Researcher: The target is a nucleoid-associated protein from Planctomycetota.

Target sequence: MFKGLGNLGNIASMMGSLQSLPQKIEELNERMKSERVTGSSPCGRVSVTMNGAGQVESVQIEEGLQGSESEQAVMEATNEAGASAKELFASSIRDMTSEMDLNLPGMDGILSSLTGR

Starting minibinder sequence: MDFIELIFSFFLQVVIIIAAMFQGEYERARRLIARESDRLMRDNDRLLERARERGDDEAVEQYEELRRQMRRIFDYLDEKLDQ

Backbone model:
């Protein structure tokens, strides 16, 4: 009997999580559009800021940086910002599933493939 | 497979679908919705039939409700892709 009562409570919680899932997905989308990440070149002279969805919002290049050096630094900063955006998505998914009390088998593998790390 | 495994599988597939949408892979997301909706509904219906055969009215109610929620959520994802 006690095990059945515990199972009923757990199942009711998961069913409630299903009911709220569209709202949680909308909240996730809003976070990804509104939150910003910044990537920097290894030299530190270029930074790129983008939102979690990957839209670049600004690029800051140190004055005097020119030619192929600036092109390389921009590429490196952009790639780092993009990696950070993917990490933001992965952490946002973990936050959402934690709020719903879900320990999803295989989630770590999926999120790792998204971040490329 | 039991009820808990089915609901976890559903949540996992939803995460995979929204990840595809986030990456701009909209055709992949559409294919995933179609494929996984069909698979999860079949799995649920199989388990529902087994619950009916054993007379487990509580399980029947749970599988019926899960079916409704999965359909609602897959429909929501389809609508989101059409926007």
């Amino acid at each position: 009997m006690f095990k059945g009562l515990g199972n009923l409570g757990n199942i009711a919680s998961m069913m409630g999580s299903l009911q709220s899932l569209p709202q949680k997905i909308e909240e996730l989308n809003e976070r990804m559009k509104s939150e910003r990440v910044t990537g920097s070149s290894p030299c530190g002279r270029v930074s790129v800021t983008m939102n979690g969805a990957g839209q670049v919002e600004s690029v800051q290049i140190e004055e005097g940086l020119q030619g192929s050096e600036s092109e390389q630094a921009v590429m490196e900063a952009t790639n780092e910002a993009g990696a950070s955006a993917k990490e933001l998505f992965a952490s946002s998914i973990r936050d959402m599933t934690s709020e719903m009390d879900l320990n999803l088998p295989g989630m770590d593998g999926i999120l790792s493939s998204l971040t490329g790390r | 497979m039991d009820f808990i495994e089915l609901i976890f599988s559903f949540f996992l597939q939803v995460v995979i679908i929204i990840a595809a949408m986030f990456q701009g892979e909209y055709e992949r997301a559409r294919r995933l919705i179609a494929r996984e909706s069909d698979r999860l509904m079949r799995d649920n219906d199989r388990l529902l039939e087994r619950a009916r055969e054993r007379g487990d009215d509580e399980a029947v109610e749970q599988y019926e409700e899960l079916r409704r929620q999965m359909r609602r959520i897959f429909d929501y994802l389809d609508e989101k892709l059409d926007q």

Modeller: All structures and binding effects discussed here are computed predictions, not laboratory measurements.

Researcher: If L66Y/Y76I goes into the binder, is the complex more or less stable?

Modeller: Less stable, by prediction, so the starting sequence remains the working design. Binder Y66 gains closer contact with target M15 and L18. However, the smaller I76 keeps only target P22, giving up I25 and a hydrogen bond to E26. That loss may outweigh the gain.

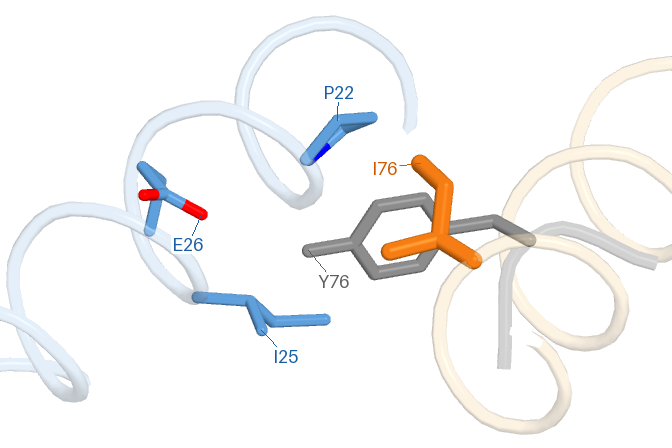
Y76I beside target P22, I25 and E26, with the old side chain gray, the new one orange and target residues blue. Each close-up shows one of several predicted models, with close polar atoms joined by dashes; the description keeps to bonds found in a majority of the models.

Researcher: Is the Q23H/L77H variant predicted to strengthen or weaken binding?

Modeller: Predicted to weaken it greatly, so it is dropped. Binder position 23 shifts from target L114 to T115, while 77 still only grazes target I25. Nearby, binder I73 loses target L18 and binder Y76 loses target P22. A polar histidine replacing leucine may unsettle the binder's third helix, though either substitution could be responsible.

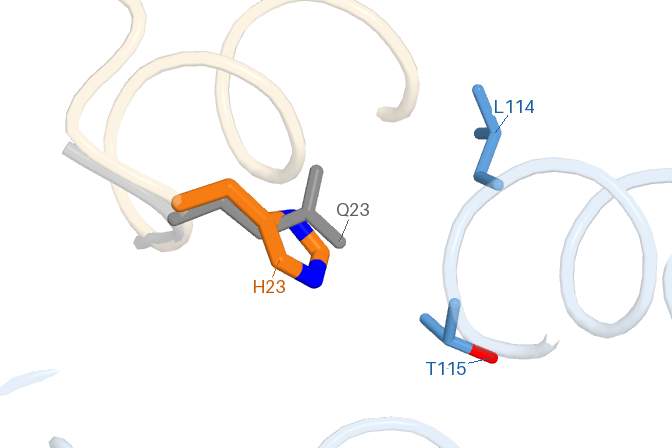
Q23H with target L114 and T115.

Researcher: How would you categorise F3I/Q69L/R72Y: affinity-enhancing, affinity-reducing or affinity-neutral?

Modeller: Affinity-enhancing in the model, and it becomes the working design. Binder position 3 stays against target I11, while 69 moves from target L18 to M15 and Q19. Binder Y72 keeps target P22 but gives up arginine's hydrogen bonds to the backbone of target L18 and Q19. Less polar side chains plausibly suit this largely hydrophobic surface, although no substitution can be credited alone.

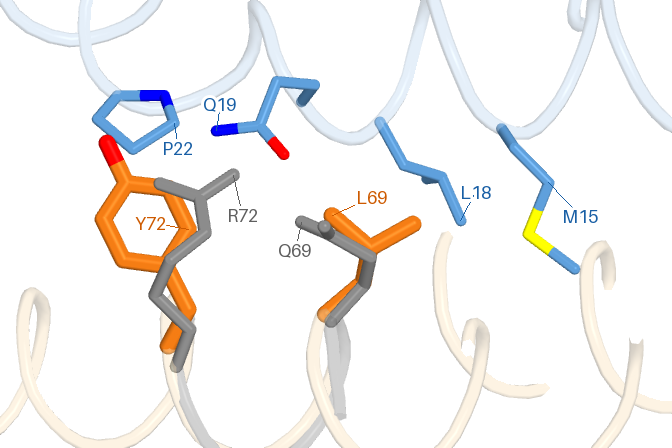
Q69L/R72Y with target M15, L18, Q19 and P22.

Researcher: How does L69M/Y76V/L77M affect recognition of the target?

Modeller: Predicted recognition suffers, and the working design stands. Binder M69 adds target L18 to its partners, but neither V76 nor M77 touches the target consistently. Position 76 thus loses target P22, I25 and the hydrogen bond to E26, again suggesting that a short, branched side chain cannot reach as the ring does.

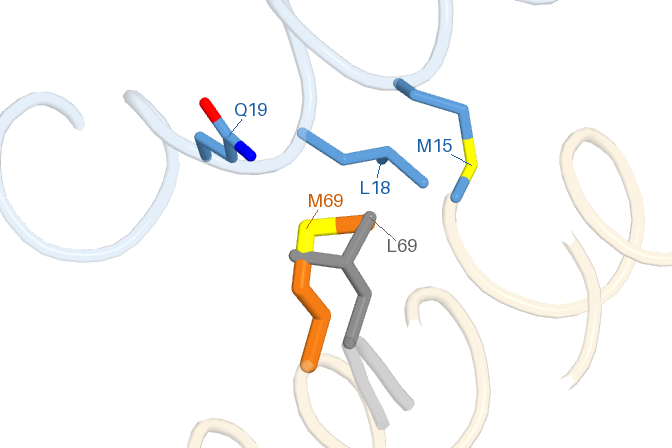
L69M with target M15, L18 and Q19.

Researcher: Does I7S/V14L leave binding intact?

Modeller: No, it is predicted to impair binding severely and is discarded. Binder S7 still meets target M14, and binder L14 still meets target L21, but binder F10 and I73 both lose target L18, and binder L69 loses target M15. Serine offers little hydrophobic surface and leucine needs more room than valine, so either could disturb the surrounding fit.

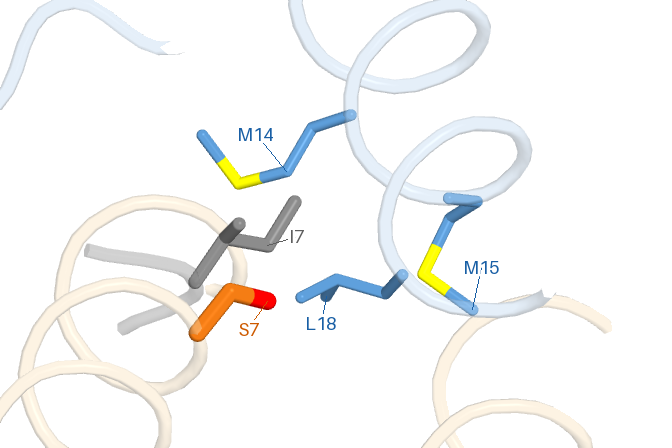
I7S with target M14, M15 and L18.

Researcher: With I4N/L66D/Y72L, would the complex be more or less stable?

Modeller: Far less stable, as computed, so nothing carries forward. In the working design, I4 lies against target I11 and M14, L66 against target M15, and Y72 against target P22. The variant cannot be placed reliably on the target, leaving its contacts unknown. Putting asparagine and charged aspartate against hydrophobic partners is a plausible cause.

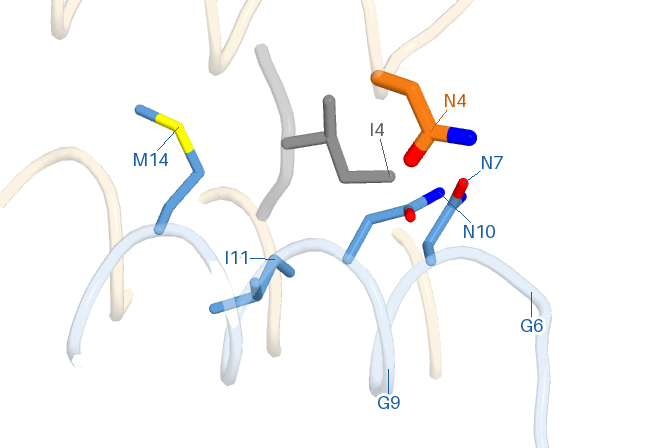
I4N with target N7, N10, I11 and M14 among the residues shown.

Researcher: Should I4F/F11Y strengthen or weaken binding?

Modeller: Neither; predicted binding stays about the same, and the working design is kept. Binder F4 retains target I11 and M14 and also reaches F2 and G6. Binder Y11 gains a hydrogen bond to target T97 but loses L104 and M107. The gains and losses may cancel.

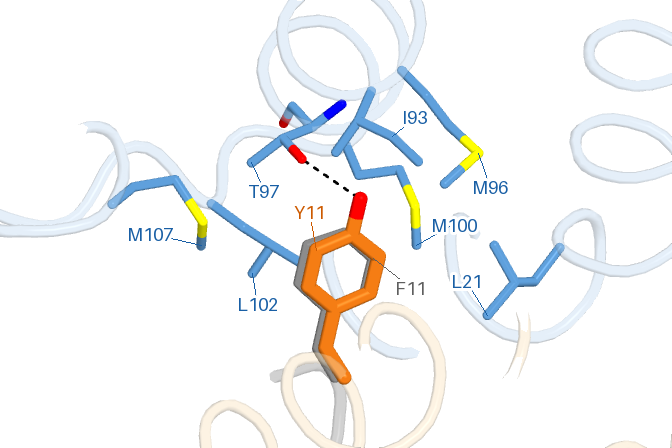
F11Y among target residues including L21, M96, T97, M100 and L102.

Researcher: Is F8Y/L69T affinity-enhancing, affinity-reducing or affinity-neutral?

Modeller: Affinity-neutral by prediction, so it is not adopted. Binder Y8 keeps target M14, L102 and L104, as phenylalanine does. Binder T69 exchanges target M15 for L18 and hydrogen-bonds to target Q19. That bond may compensate for threonine's smaller hydrophobic surface.

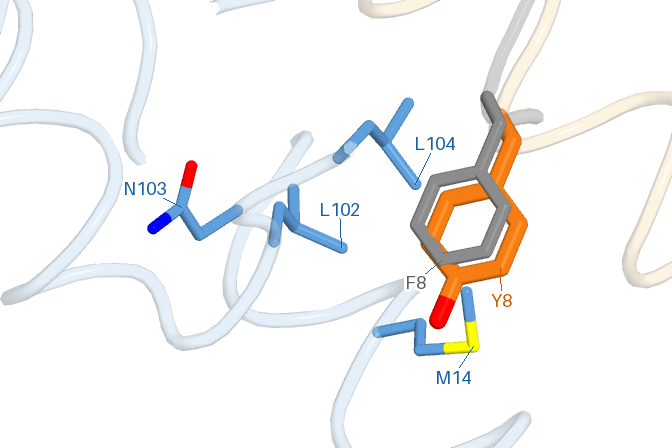
F8Y with target M14, L102, N103 and L104.

Researcher: I wonder what L66A/I73L does to recognition.

Modeller: Recognition suffers in the model, and both substitutions are left behind. Shortened to alanine, binder position 66 hardly reaches target M15. Binder L73 keeps isoleucine's partners, target L18, L21 and P22. Reduced coverage of target M15 is the more visible explanation, though leucine's different branching could also matter.

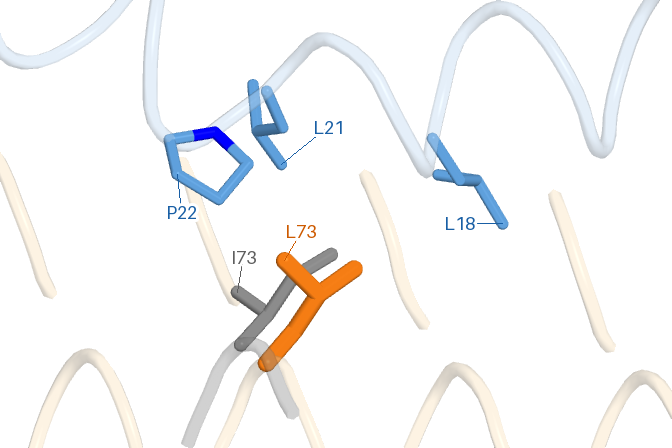
I73L with target L18, L21 and P22.

Researcher: Is binding preserved with V14Y/A19L/K80T?

Modeller: No, predicted binding falls sharply, so the working design stays. Binder Y14 adds target I25 to L21, and binder L19 adds target I110 to F89 and L114. Binder T80, however, loses lysine's salt bridge with target E26. The missing charge pair, crowding by the larger side chains, or both could outweigh the added contacts.

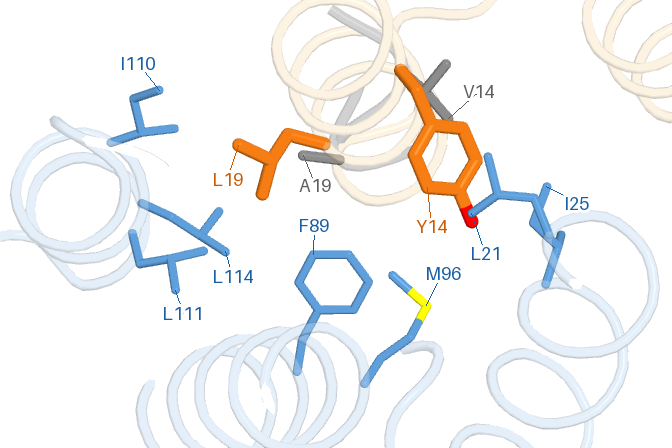
V14Y/A19L with target residues including L21, I25, F89, I110 and L114.

Researcher: Would I16V/Q23S/L69P make the complex more or less stable?

Modeller: Less stable, the model predicts, and it is set aside. Binder V16 keeps target I110, and position 23 remains at the edge of target L114. Binder P69 leaves target M15 and Q19 for L18. Proline cannot donate a backbone hydrogen bond and tends to distort helices, making it the likeliest culprit.

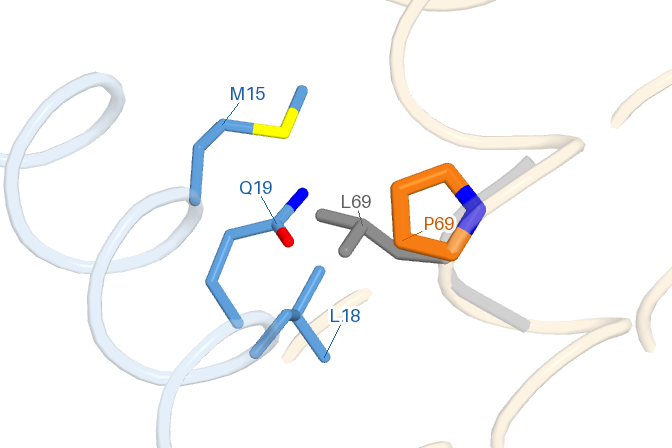
L69P with target M15, L18 and Q19.

Researcher: Is F10L/I16V/Y76F expected to strengthen or weaken binding?

Modeller: Neither; computed binding is about level, and the working design is unchanged. Binder L10 keeps target L18, and binder V16 keeps target I110. Binder F76 lies against target P22, I25 and E26 without tyrosine's hydrogen bond. Alongside the isoleucine and valine variants, this suggests that the ring at 76 matters more than its hydroxyl.

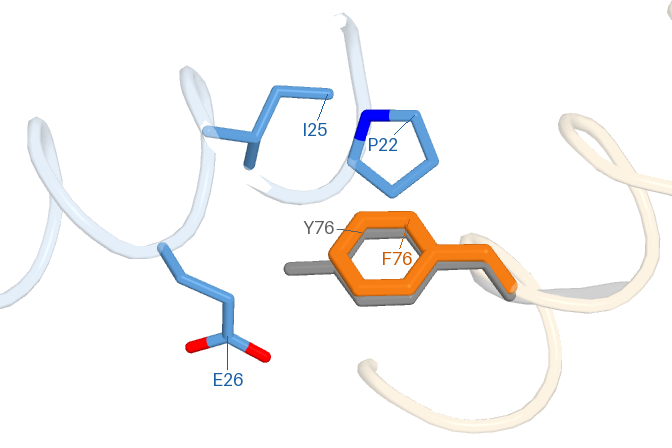
Y76F with target P22, I25 and E26.

Researcher: Which category fits L69M/Y72F/I73E: enhanced, reduced or unchanged affinity?

Modeller: Reduced predicted affinity, so it goes no further. Binder M69 again adds target L18, and binder F72 keeps target P22. Binder E73 retains target L21 but loses L18 and P22. Burying a carboxylate in this hydrophobic patch is probably costly, although that substitution is not tested alone.

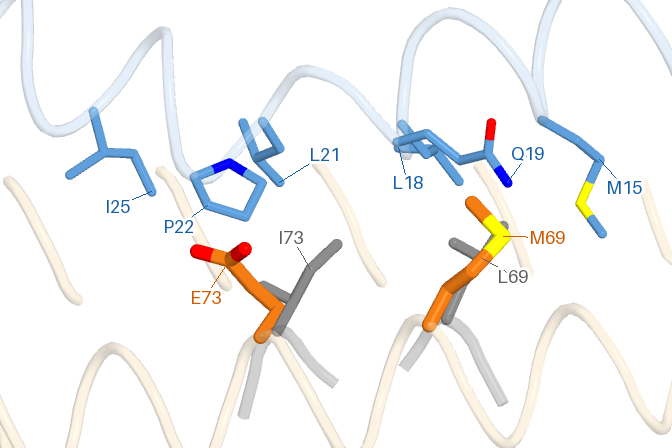
L69M/I73E with target M15, L18, Q19, L21, P22 and I25.

Researcher: What effect does I18M/E65D/L66R have on recognition?

Modeller: Modelled recognition suffers badly, and the variant is rejected. The binder sits differently on the target. Its position 18 loses target I25 and I93, its position 66 loses target M15, and D65 brushes the target's N-terminus instead of M15. Flexible methionine or charged arginine may undermine the hydrophobic fit, but the rearrangement obscures their separate roles.

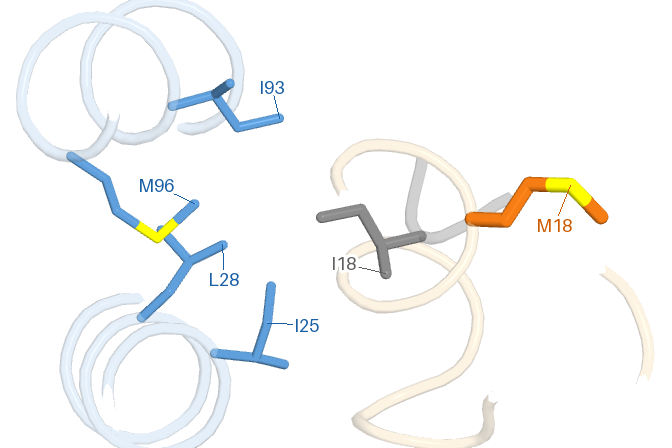
I18M with target I25, L28, I93 and M96.

Researcher: Does L12E/F22Y leave binding intact?

Modeller: Yes, and predicted binding improves, making this the working design. Binder Y22 keeps target M32 and F89, loses A53, adds K86 and L114, and hydrogen-bonds to the backbone of target G52 and A85. Its hydroxyl plausibly anchors the ring. Binder E12 keeps target L104 and I110 but loses M107, which shows no obvious benefit. Tyrosine is the likelier contributor, but the two change together.

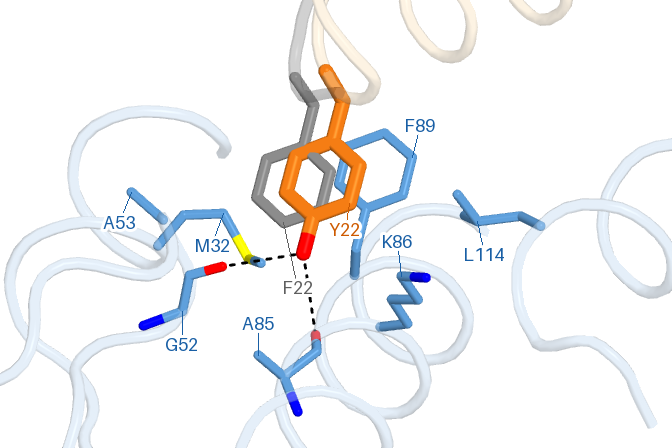
F22Y with target M32, G52, A53, A85, K86, F89 and L114.

Researcher: If Y22F/Q23E/L69Q goes in, is the complex more or less stable?

Modeller: Much less stable, by prediction, so the working design holds. Binder F22 loses the backbone hydrogen bonds, along with target K86 and L114. Binder E23 puts a charge beside target L114, while binder Q69 loses target Q19 and hydrogen-bonds to the backbone of target M15. This fits a role for the hydroxyl at 22, though the other substitutions may share the cost.

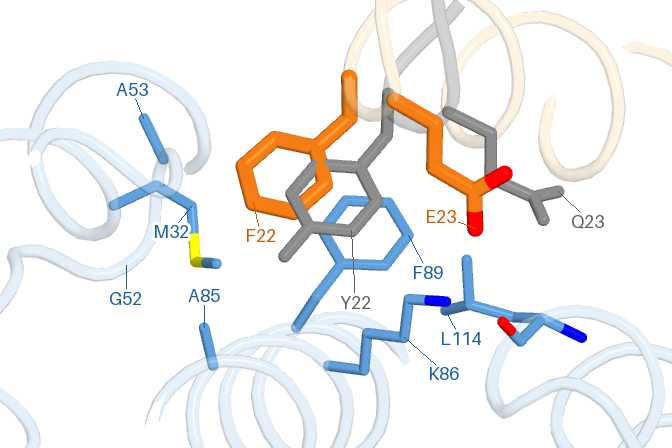
Y22F/Q23E with target M32, G52, A53, A85, K86, F89 and L114.

Researcher: Which design is best overall?

Modeller: The one carrying F3I/L12E/F22Y/Q69L/R72Y. It is predicted to bind far better than the starting design, with a confidently modelled interface.

Its sequence is: MDIIELIFSFFEQVVIIIAAMYQGEYERARRLIARESDRLMRDNDRLLERARERGDDEAVEQYEELRRLMRYIFDYLDEKLDQ

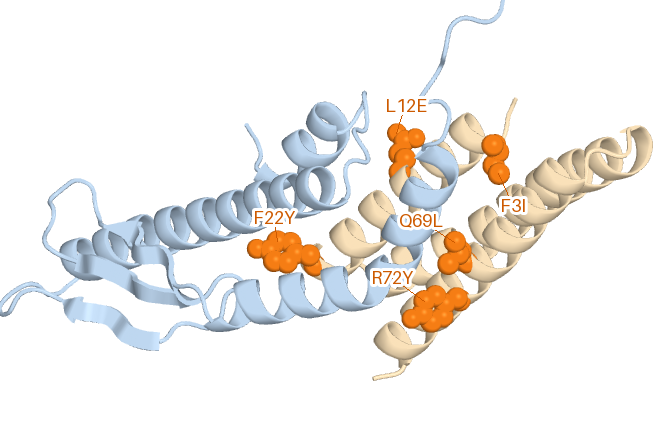
The whole final complex, with the target pale blue, the binder pale orange and side chains that differ from the start as orange spheres.

Researcher: What does this target want from a binder?

Modeller: The predictions favor a broad hydrophobic face across two helices, with a few well-placed polar groups. Because substitutions come in groups, preferences at single positions are inferences.

On the binder's first helix, I3, I4, I7 and F8 cover target I11 and M14. An aromatic ring at 11 sits among target L21, T97, M100 and L102, while compact, branched side chains at 14 and 18 meet target L21, I25 and I93. Tyrosine is favored at 22, where it combines contact with target M32 and F89 with backbone hydrogen bonds.

On the third helix, the predictions favor leucine at 66 and 69 against target M15, though threonine appears tolerable at 69. They also favor tyrosine at 72 beside target P22, isoleucine at 73 against target L18, L21 and P22, an aromatic ring at 76 reaching target I25, and lysine at 80 paired with target E26.

They argue against polar replacements at binder positions 4 and 7, charges at 66 and 73, shorter side chains at 66 and 76, extra bulk at 14, and proline at 69. Added contacts alone do not ensure better predicted binding, so a substitution should also preserve the fit around it.